The binder covers a surface of a TRAM domain-containing protein from Halobacteriales where a β-strand and the loop leading into it lie beside a helical segment. Acidic side chains are plentiful there, interspersed with valines, leucines and threonines. The binder is an antibody Fv of 236 residues.

Target sequence: MHGNTPYAGRPDEGETTSDRRRSVRRDLASVTASTRSLLTDDFVVGGEVTDGADGLSATVAVRPPVGQVVTVELAPEDLTGDLAPELAAGAALQVLNAPKGVPDHAS

Starting Fv sequence: VH: EVQLVESGGGLVQPGRSLRLSCTASGFVFRLYKMSWVRQAPGKGLEWVAEIRSKGSKGHTEYAESVKGRFTISRDDSKSIVYLQMNSLRTEDTALYYCTRIHQFPSEDGSKFYQYMDVWGKGTTVTVSS VL: DIQMTQSPSSVSASVGDRVTITCRASQSISSNLNWYQQKPGKAPKLLIYAASTLQSGVPSRFSGSGSGTDFTLTISSLQPEDFASYFCQQAYSLPWTFGGGTKVEME

The predicted pose of the binder on its target:
Amino acid sequence: MHGNTPYAGRPDEGETTSDRRRSVRRDLASVTASTRSLLTDDFVVGGEVTDGADGLSATVAVRPPVGQVVTVELAPEDLTGDLAPELAAGAALQVLNAPKGVPDHAS
Amino acid sequence: EVQLVESGGGLVQPGRSLRLSCTASGFVFRLYKMSWVRQAPGKGLEWVAEIRSKGSKGHTEYAESVKGRFTISRDDSKSIVYLQMNSLRTEDTALYYCTRIHQFPSEDGSKFYQYMDVWGKGTTVTVSS
Amino acid sequence: DIQMTQSPSSVSASVGDRVTITCRASQSISSNLNWYQQKPGKAPKLLIYAASTLQSGVPSRFSGSGSGTDFTLTISSLQPEDFASYFCQQAYSLPWTFGGGTKVEME
Repeated sequence: MHGNTPYAGRPDEGETTSDRRRSVRRDLASVTASTRSLLTDDFVVGGEVTDGADGLSATVAVRPPVGQVVTVELAPEDLTGDLAPELAAGAALQVLNAPKGVPDHAS
Repeated sequence: EVQLVESGGGLVQPGRSLRLSCTASGFVFRLYKMSWVRQAPGKGLEWVAEIRSKGSKGHTEYAESVKGRFTISRDDSKSIVYLQMNSLRTEDTALYYCTRIHQFPSEDGSKFYQYMDVWGKGTTVTVSS
Repeated sequence: DIQMTQSPSSVSASVGDRVTITCRASQSISSNLNWYQQKPGKAPKLLIYAASTLQSGVPSRFSGSGSGTDFTLTISSLQPEDFASYFCQQAYSLPWTFGGGTKVEME
């Protein structure tokens, strides 16, 4: 994830774009905070707003202490409260499913 | 345990339709992009279609060879991904695999690394006169 | 479309041999290359993603290298279970495309 230092919008298009970007950042912050609250401190939850080909896009990522990062890319309208418990569950499953190394026997 | 189980394959004549299903278990299905990959007998692998994590209203992509004839969709409540195959041709004969796509941001965050980390066993589609 | 040229198409080898498979992209794909193993009658299995990262549970005798257009999969000491077909796949831009495969068979 790269930084999220907001740039004040360009003079002509920035206000509407800035307002939409600011609104998406608020929803993203709500989802990430809710996700974080469902997990222990060794999980890292982050999010970012990016410009995509079809307009603004949001990315939410949860890095578990072991296992793979769980990442979703969403349209702004999909940043809803029901996402947080699913992200938390998906990340927790990475810990539960993490292998203990190369299997002792053939799978 | 993560599993993908395909069904719906069979023998059909050219011009007919089939609907493949892929039932997923062991993971939070709606978080994942899903895809179909096919393998003609004795041939290599060909990506067919993918669907993003937010369902059938969302973002689908198709190989040029199937665009307009095939439709990928998903039912997140049942953890099923579908492939509706219309106007089937003999060259669509293949073993069709359902895949789960895992992704994470690249180092500079400009792209995602993506890979098919779980595959089903496949379901065979044979299109023949 | 990004074409993936894989070589050799087949290799005869013995247990213990070092096997090297190459994959060339028709344009730069950075490190967005994956390697899959497919045994007869079975589905492909992910070995390596992002050019060089081993999937969990994959033995360390497998390694991947390269970036840009030229990539290599190496099996440092071939084992009986490694006789299989191997496919590279780019995930840089749609459509996702696979190499033609390399069959590793017993000499």

Binder residues carry the prefix H: or L: for the heavy or light chain, and target residues have no prefix. Numbering is sequential along each chain and follows no antibody scheme. Every structure and binding outcome here is computed, and nothing has been measured.

In the starting model, CDR-H1 lies against the helix around Glu86, CDR-H2 reaches Glu73, Leu74 and Asp78, and CDR-H3 follows the loop and strand from Gln68 to Glu73. The light chain contributes a hydrogen bond from L:Gln55 to Gln68. Each step makes one mutation in the parent sequence, meaning the best design up to that point.

For the H:Lys54Leu variant, predicted affinity for the target rises relative to the parent sequence. The CDR-H2 lysine rests against Leu74 and Asp78, whereas leucine sits among Val72, Leu74 and Leu83, where strand meets helix. H:Pro105 also comes into contact with Thr71. Although the target is acidic overall, this patch is hydrophobic and probably suits leucine better than a charged side chain. The mutation is carried forward.

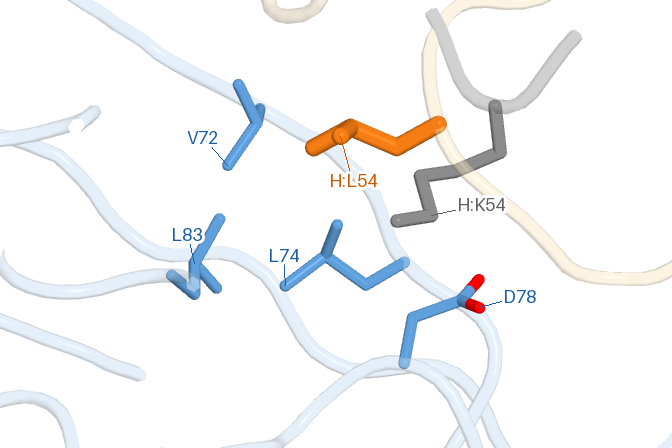
H:Lys54Leu, with the old side chain in gray, the new one in orange, and target residues Val72, Leu74, Asp78 and Leu83 in blue. In every panel, a dashed line is a polar contact in that particular model; the description keeps to bonds found in a majority of the models.

Modelled affinity after H:Val28Tyr stands below that of the parent sequence. Both side chains lie on the helix at Glu86, Ala89 and Gly90, and tyrosine adds a hydrogen bond to Glu86. The pose shifts, however: new contacts form with Asn97, Val70 and Gln68, while H:Leu31 leaves Glu86 and H:Phe112 leaves Glu73. The ring may be too large to fit against the helix without displacing the Fv. H:Val28 is retained.

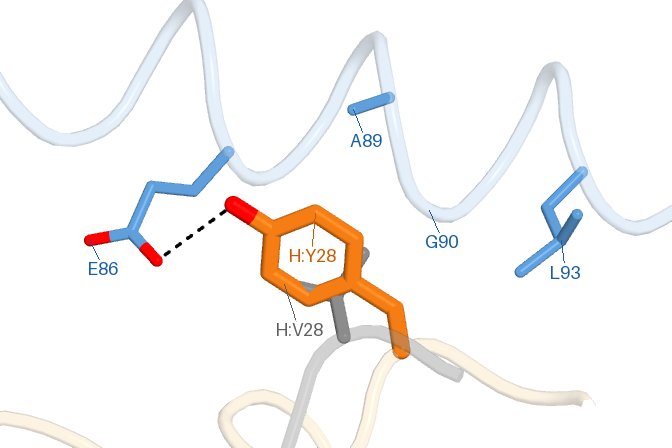
H:Val28Tyr beside target residues Glu86, Ala89, Gly90 and Leu93.

The next step is H:Gly26Ser, and the predicted outcome is essentially no change in affinity. Glycine and serine alike only graze Leu93 and Asn97. This CDR-H1 position lies at the rim of the interface, where a small polar group apparently finds no partner, and the mutation is not adopted.

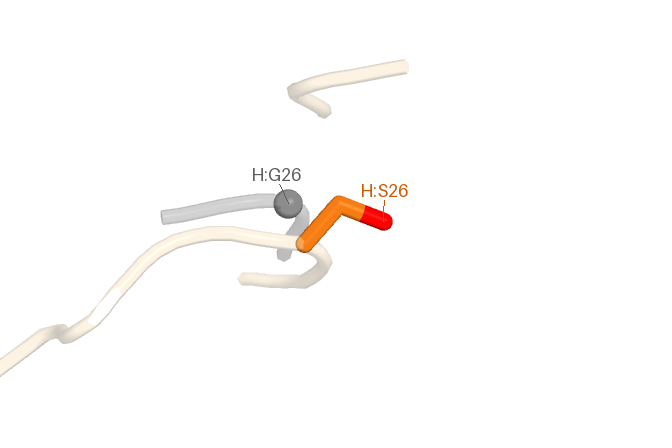
H:Gly26Ser, with no target residue near enough to be drawn.

There is reason to expect that H:Gly26Tyr makes binding neither appreciably stronger nor weaker. Where glycine skims Leu93 and Asn97, the much larger tyrosine makes only a glancing contact with Asn97. The position seems to have room to spare but little within useful reach, so glycine stays.

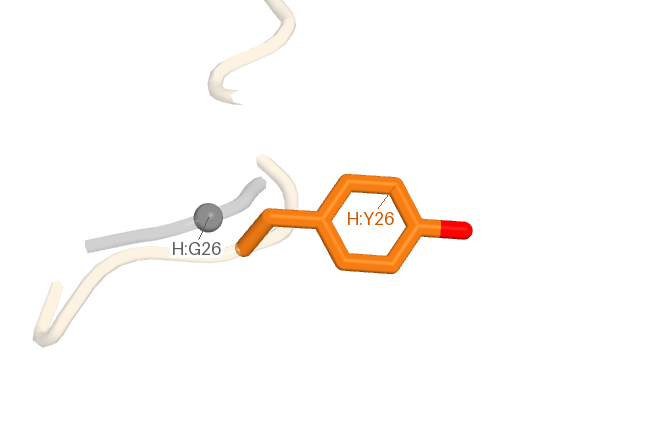
H:Gly26Tyr, with no target residue within drawing distance.

Between the parent sequence and the H:Arg30Leu variant, neither is predicted to be the clearly better binder. The CDR-H1 arginine lies against Glu86 and forms a salt bridge with it, while leucine keeps only the packing. The charge pair may therefore add little net benefit, as is common for salt bridges exposed to water. The parent sequence is unchanged.

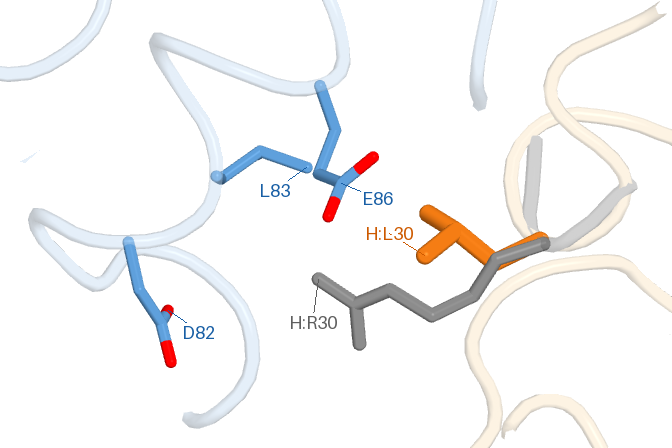
H:Arg30Leu with target residues Asp82, Leu83 and Glu86.

H:Arg30Tyr greatly weakens predicted binding. The variant cannot be placed reliably on the target, so there are no new contacts to compare with those between arginine and Glu86. Because leucine is tolerated, loss of the charge is an unlikely explanation on its own. A broad, rigid ring may fit poorly against this part of the helix. Arginine is kept.

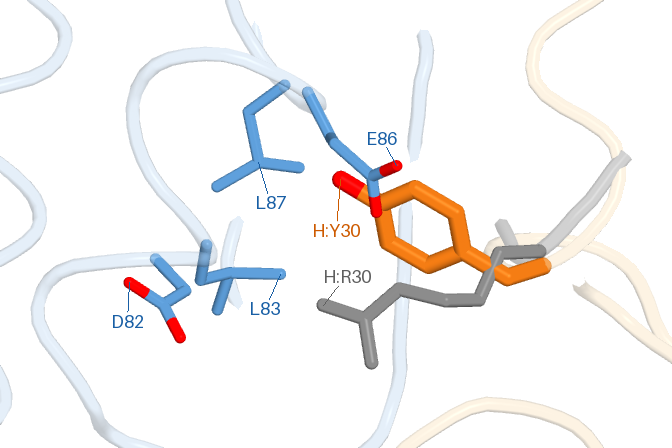
H:Arg30Tyr laid onto the parent pose, with target residues Asp82, Leu83, Glu86 and Leu87.

With H:Phe104Glu, computed affinity rises relative to the parent sequence. Both residues at this CDR-H3 position merely brush Thr71, so the contacts at this step do not explain the gain. One possibility is that a largely unburied site is better served by a polar side chain than by an aromatic ring. The variant becomes the parent sequence.

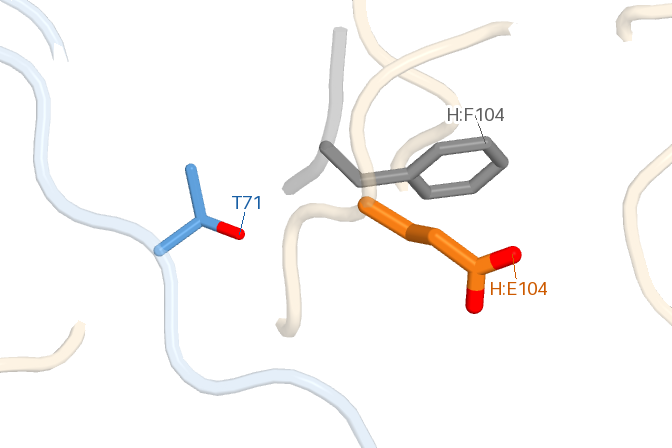
H:Phe104Glu near target residue Thr71.

After H:His102Asn, predicted affinity stands about level with that of the parent sequence. Histidine leans on Gln68 and hydrogen-bonds to the backbone of Val69, in the loop before the strand. Asparagine preserves that bond but gives up the packing, and a hydrogen bond from H:Ser56 to Glu77 also disappears. A smaller polar residue seems able to do much the same job, but with no gain, histidine remains.

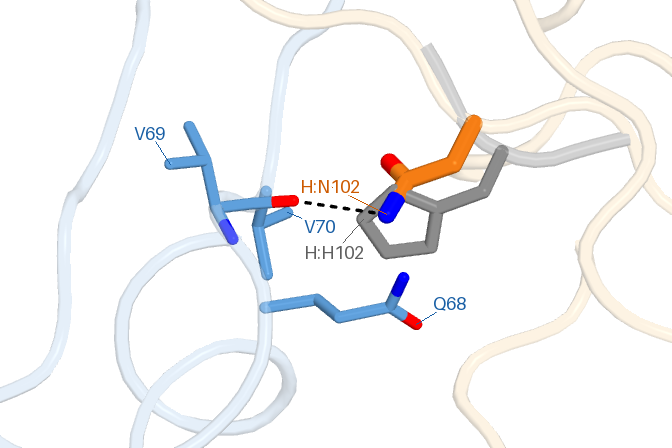
H:His102Asn with target residues Gln68, Val69 and Val70.

For H:Gln103Leu, the predicted outcome is a gain of affinity. Glutamine holds Thr71 through a backbone hydrogen bond, which leucine keeps while also packing against that residue. Nearby, H:His102 and H:Pro105 settle onto Val69. Hydrogen bonds are lost from H:His102 to the Val69 backbone and from H:Ser56 to Glu77 and Asp78, which suggests that closer nonpolar contact along CDR-H3 outweighs them. Leucine is carried forward.

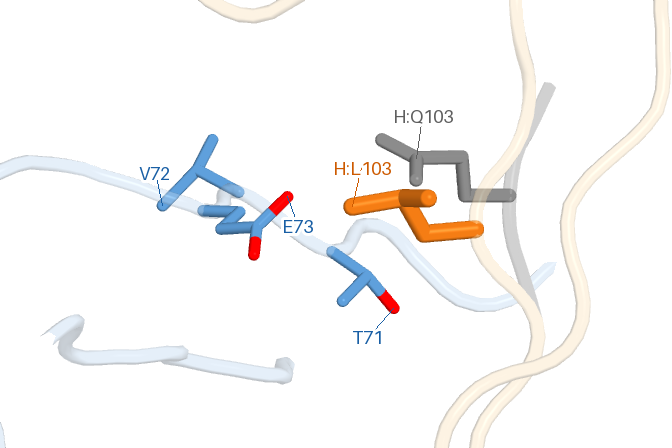
H:Gln103Leu beside target residues Thr71, Val72 and Glu73.

H:Phe112Tyr is expected to leave binding about as strong as before. Either ring rests on Thr59 and Thr71 on the face of the target's strands, and in the variant H:Ser56 gains a hydrogen bond to Asp78. The added hydroxyl appears to be accommodated without benefit, and phenylalanine is retained.

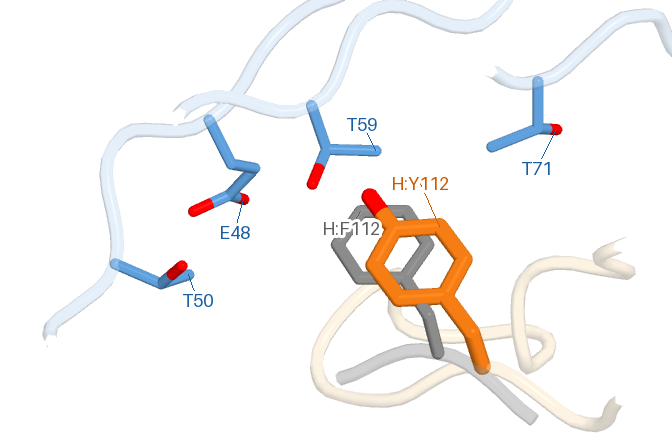
H:Phe112Tyr with target residues Glu48, Thr50, Thr59 and Thr71.

Of the parent sequence and the H:Phe112Leu variant, the parent is by far the better predicted binder. Phenylalanine covers Thr59 and Thr71, whereas the leucine variant yields no trustworthy model of the complex. Taken with the tolerance of tyrosine, this suggests that the site needs a broad aromatic face and that hydrophobicity alone is insufficient. The mutation is dropped.

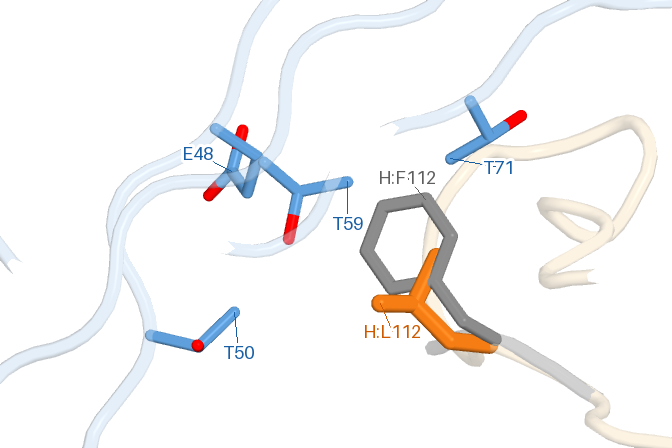
H:Phe112Leu laid onto the parent pose, with target residues Glu48, Thr50, Thr59 and Thr71.

H:Leu31Asp sharply weakens modelled binding. In the parent, this CDR-H1 leucine nestles against Val72, Glu86 and Leu87; with aspartate, the position of the Fv is too uncertain to assign contacts. A carboxylate here would probably be partly buried among nonpolar groups and repelled by Glu86. Leucine stays.

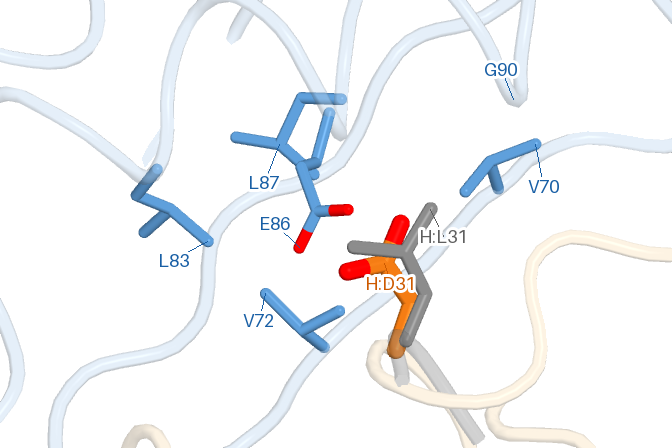
H:Leu31Asp laid onto the parent pose, with target residues Val70, Val72, Leu83, Glu86, Leu87 and Gly90.

For the H:Pro105Leu variant, predicted affinity falls steeply relative to the parent sequence. Proline sits against Val69, but leucine loses that contact and only grazes Ala61 and Thr71. H:His102 also stops packing against Val69, although it regains its hydrogen bond to that residue's backbone, and H:Ser56 bonds to Asp78. Proline's constrained backbone may hold CDR-H3 in the shape that fits around Val69. The mutation is not kept.

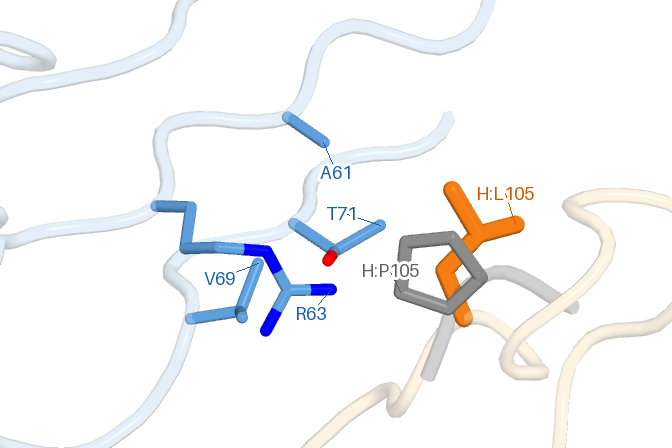
H:Pro105Leu with target residues Ala61, Arg63, Val69 and Thr71.

Computed affinity after H:Gly55Ser stands above that of the parent sequence. Neither residue makes more than slight contact with Asp78, but the neighbouring positions in CDR-H2 change. H:Ser56 now hydrogen-bonds to Asp78 through both backbone and side chain, and H:Lys57 forms a salt bridge with Glu77, while in CDR-H3 H:Phe112 loses contact with Thr71. Serine is less flexible than glycine and may favor a loop conformation that faces the acidic pair. The mutation is kept.

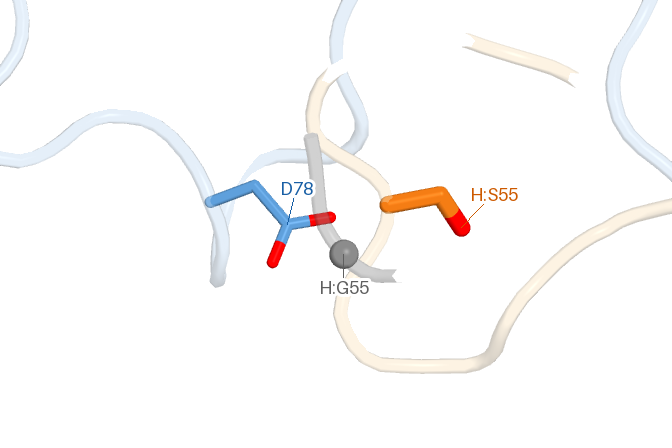
H:Gly55Ser near target residue Asp78.

The best design overall combines H:Lys54Leu, H:Gly55Ser, H:Gln103Leu and H:Phe104Glu. It is predicted to bind far better than the starting Fv, and its interface is modelled with confidence. In this model H:Glu104 forms a salt bridge with Arg63, a possible benefit that is not seen at the step that introduces the glutamate.

Final Fv sequence: VH: EVQLVESGGGLVQPGRSLRLSCTASGFVFRLYKMSWVRQAPGKGLEWVAEIRSLSSKGHTEYAESVKGRFTISRDDSKSIVYLQMNSLRTEDTALYYCTRIHLEPSEDGSKFYQYMDVWGKGTTVTVSS VL: DIQMTQSPSSVSASVGDRVTITCRASQSISSNLNWYQQKPGKAPKLLIYAASTLQSGVPSRFSGSGSGTDFTLTISSLQPEDFASYFCQQAYSLPWTFGGGTKVEME

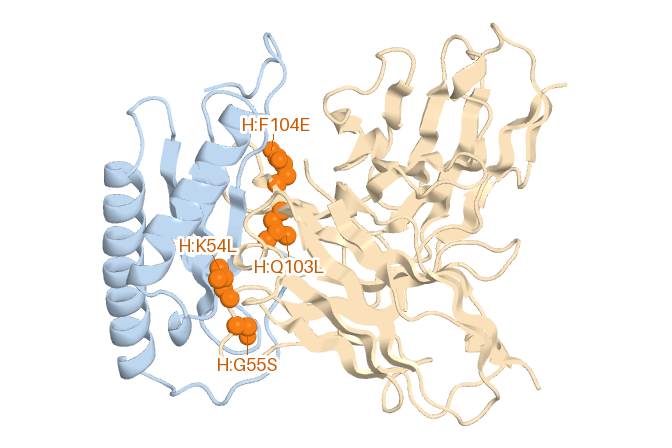
The whole final complex, with the target in pale blue, the binder in pale orange, and the side chains that differ from the start as orange spheres.

Against this target, the predictions favor a heavy-chain interface with leucines at H:31 and H:54 covering the hydrophobic patch of Val72, Leu74, Leu83 and Leu87. Along the loop and strand, they favor H:Leu103 on Thr71, H:Pro105 on Val69, and an aromatic ring, phenylalanine or tyrosine, at H:112. Polar contacts surround this core: serine at H:55 accompanies the pairing of H:Ser56 and H:Lys57 with Asp78 and Glu77, H:Glu104 meets Arg63, and H:His102 and H:Asp117 hydrogen-bond to Gln68. There is latitude for serine or tyrosine at H:26, leucine at H:30 and asparagine at H:102.

The predictions disfavor charged residues on the hydrophobic patch, bulky tyrosines against the helix at H:28 or H:30, and leucine in place of the ring at H:105 or H:112. An extra hydrogen bond does not by itself signal better predicted binding, especially when it comes at the cost of existing packing.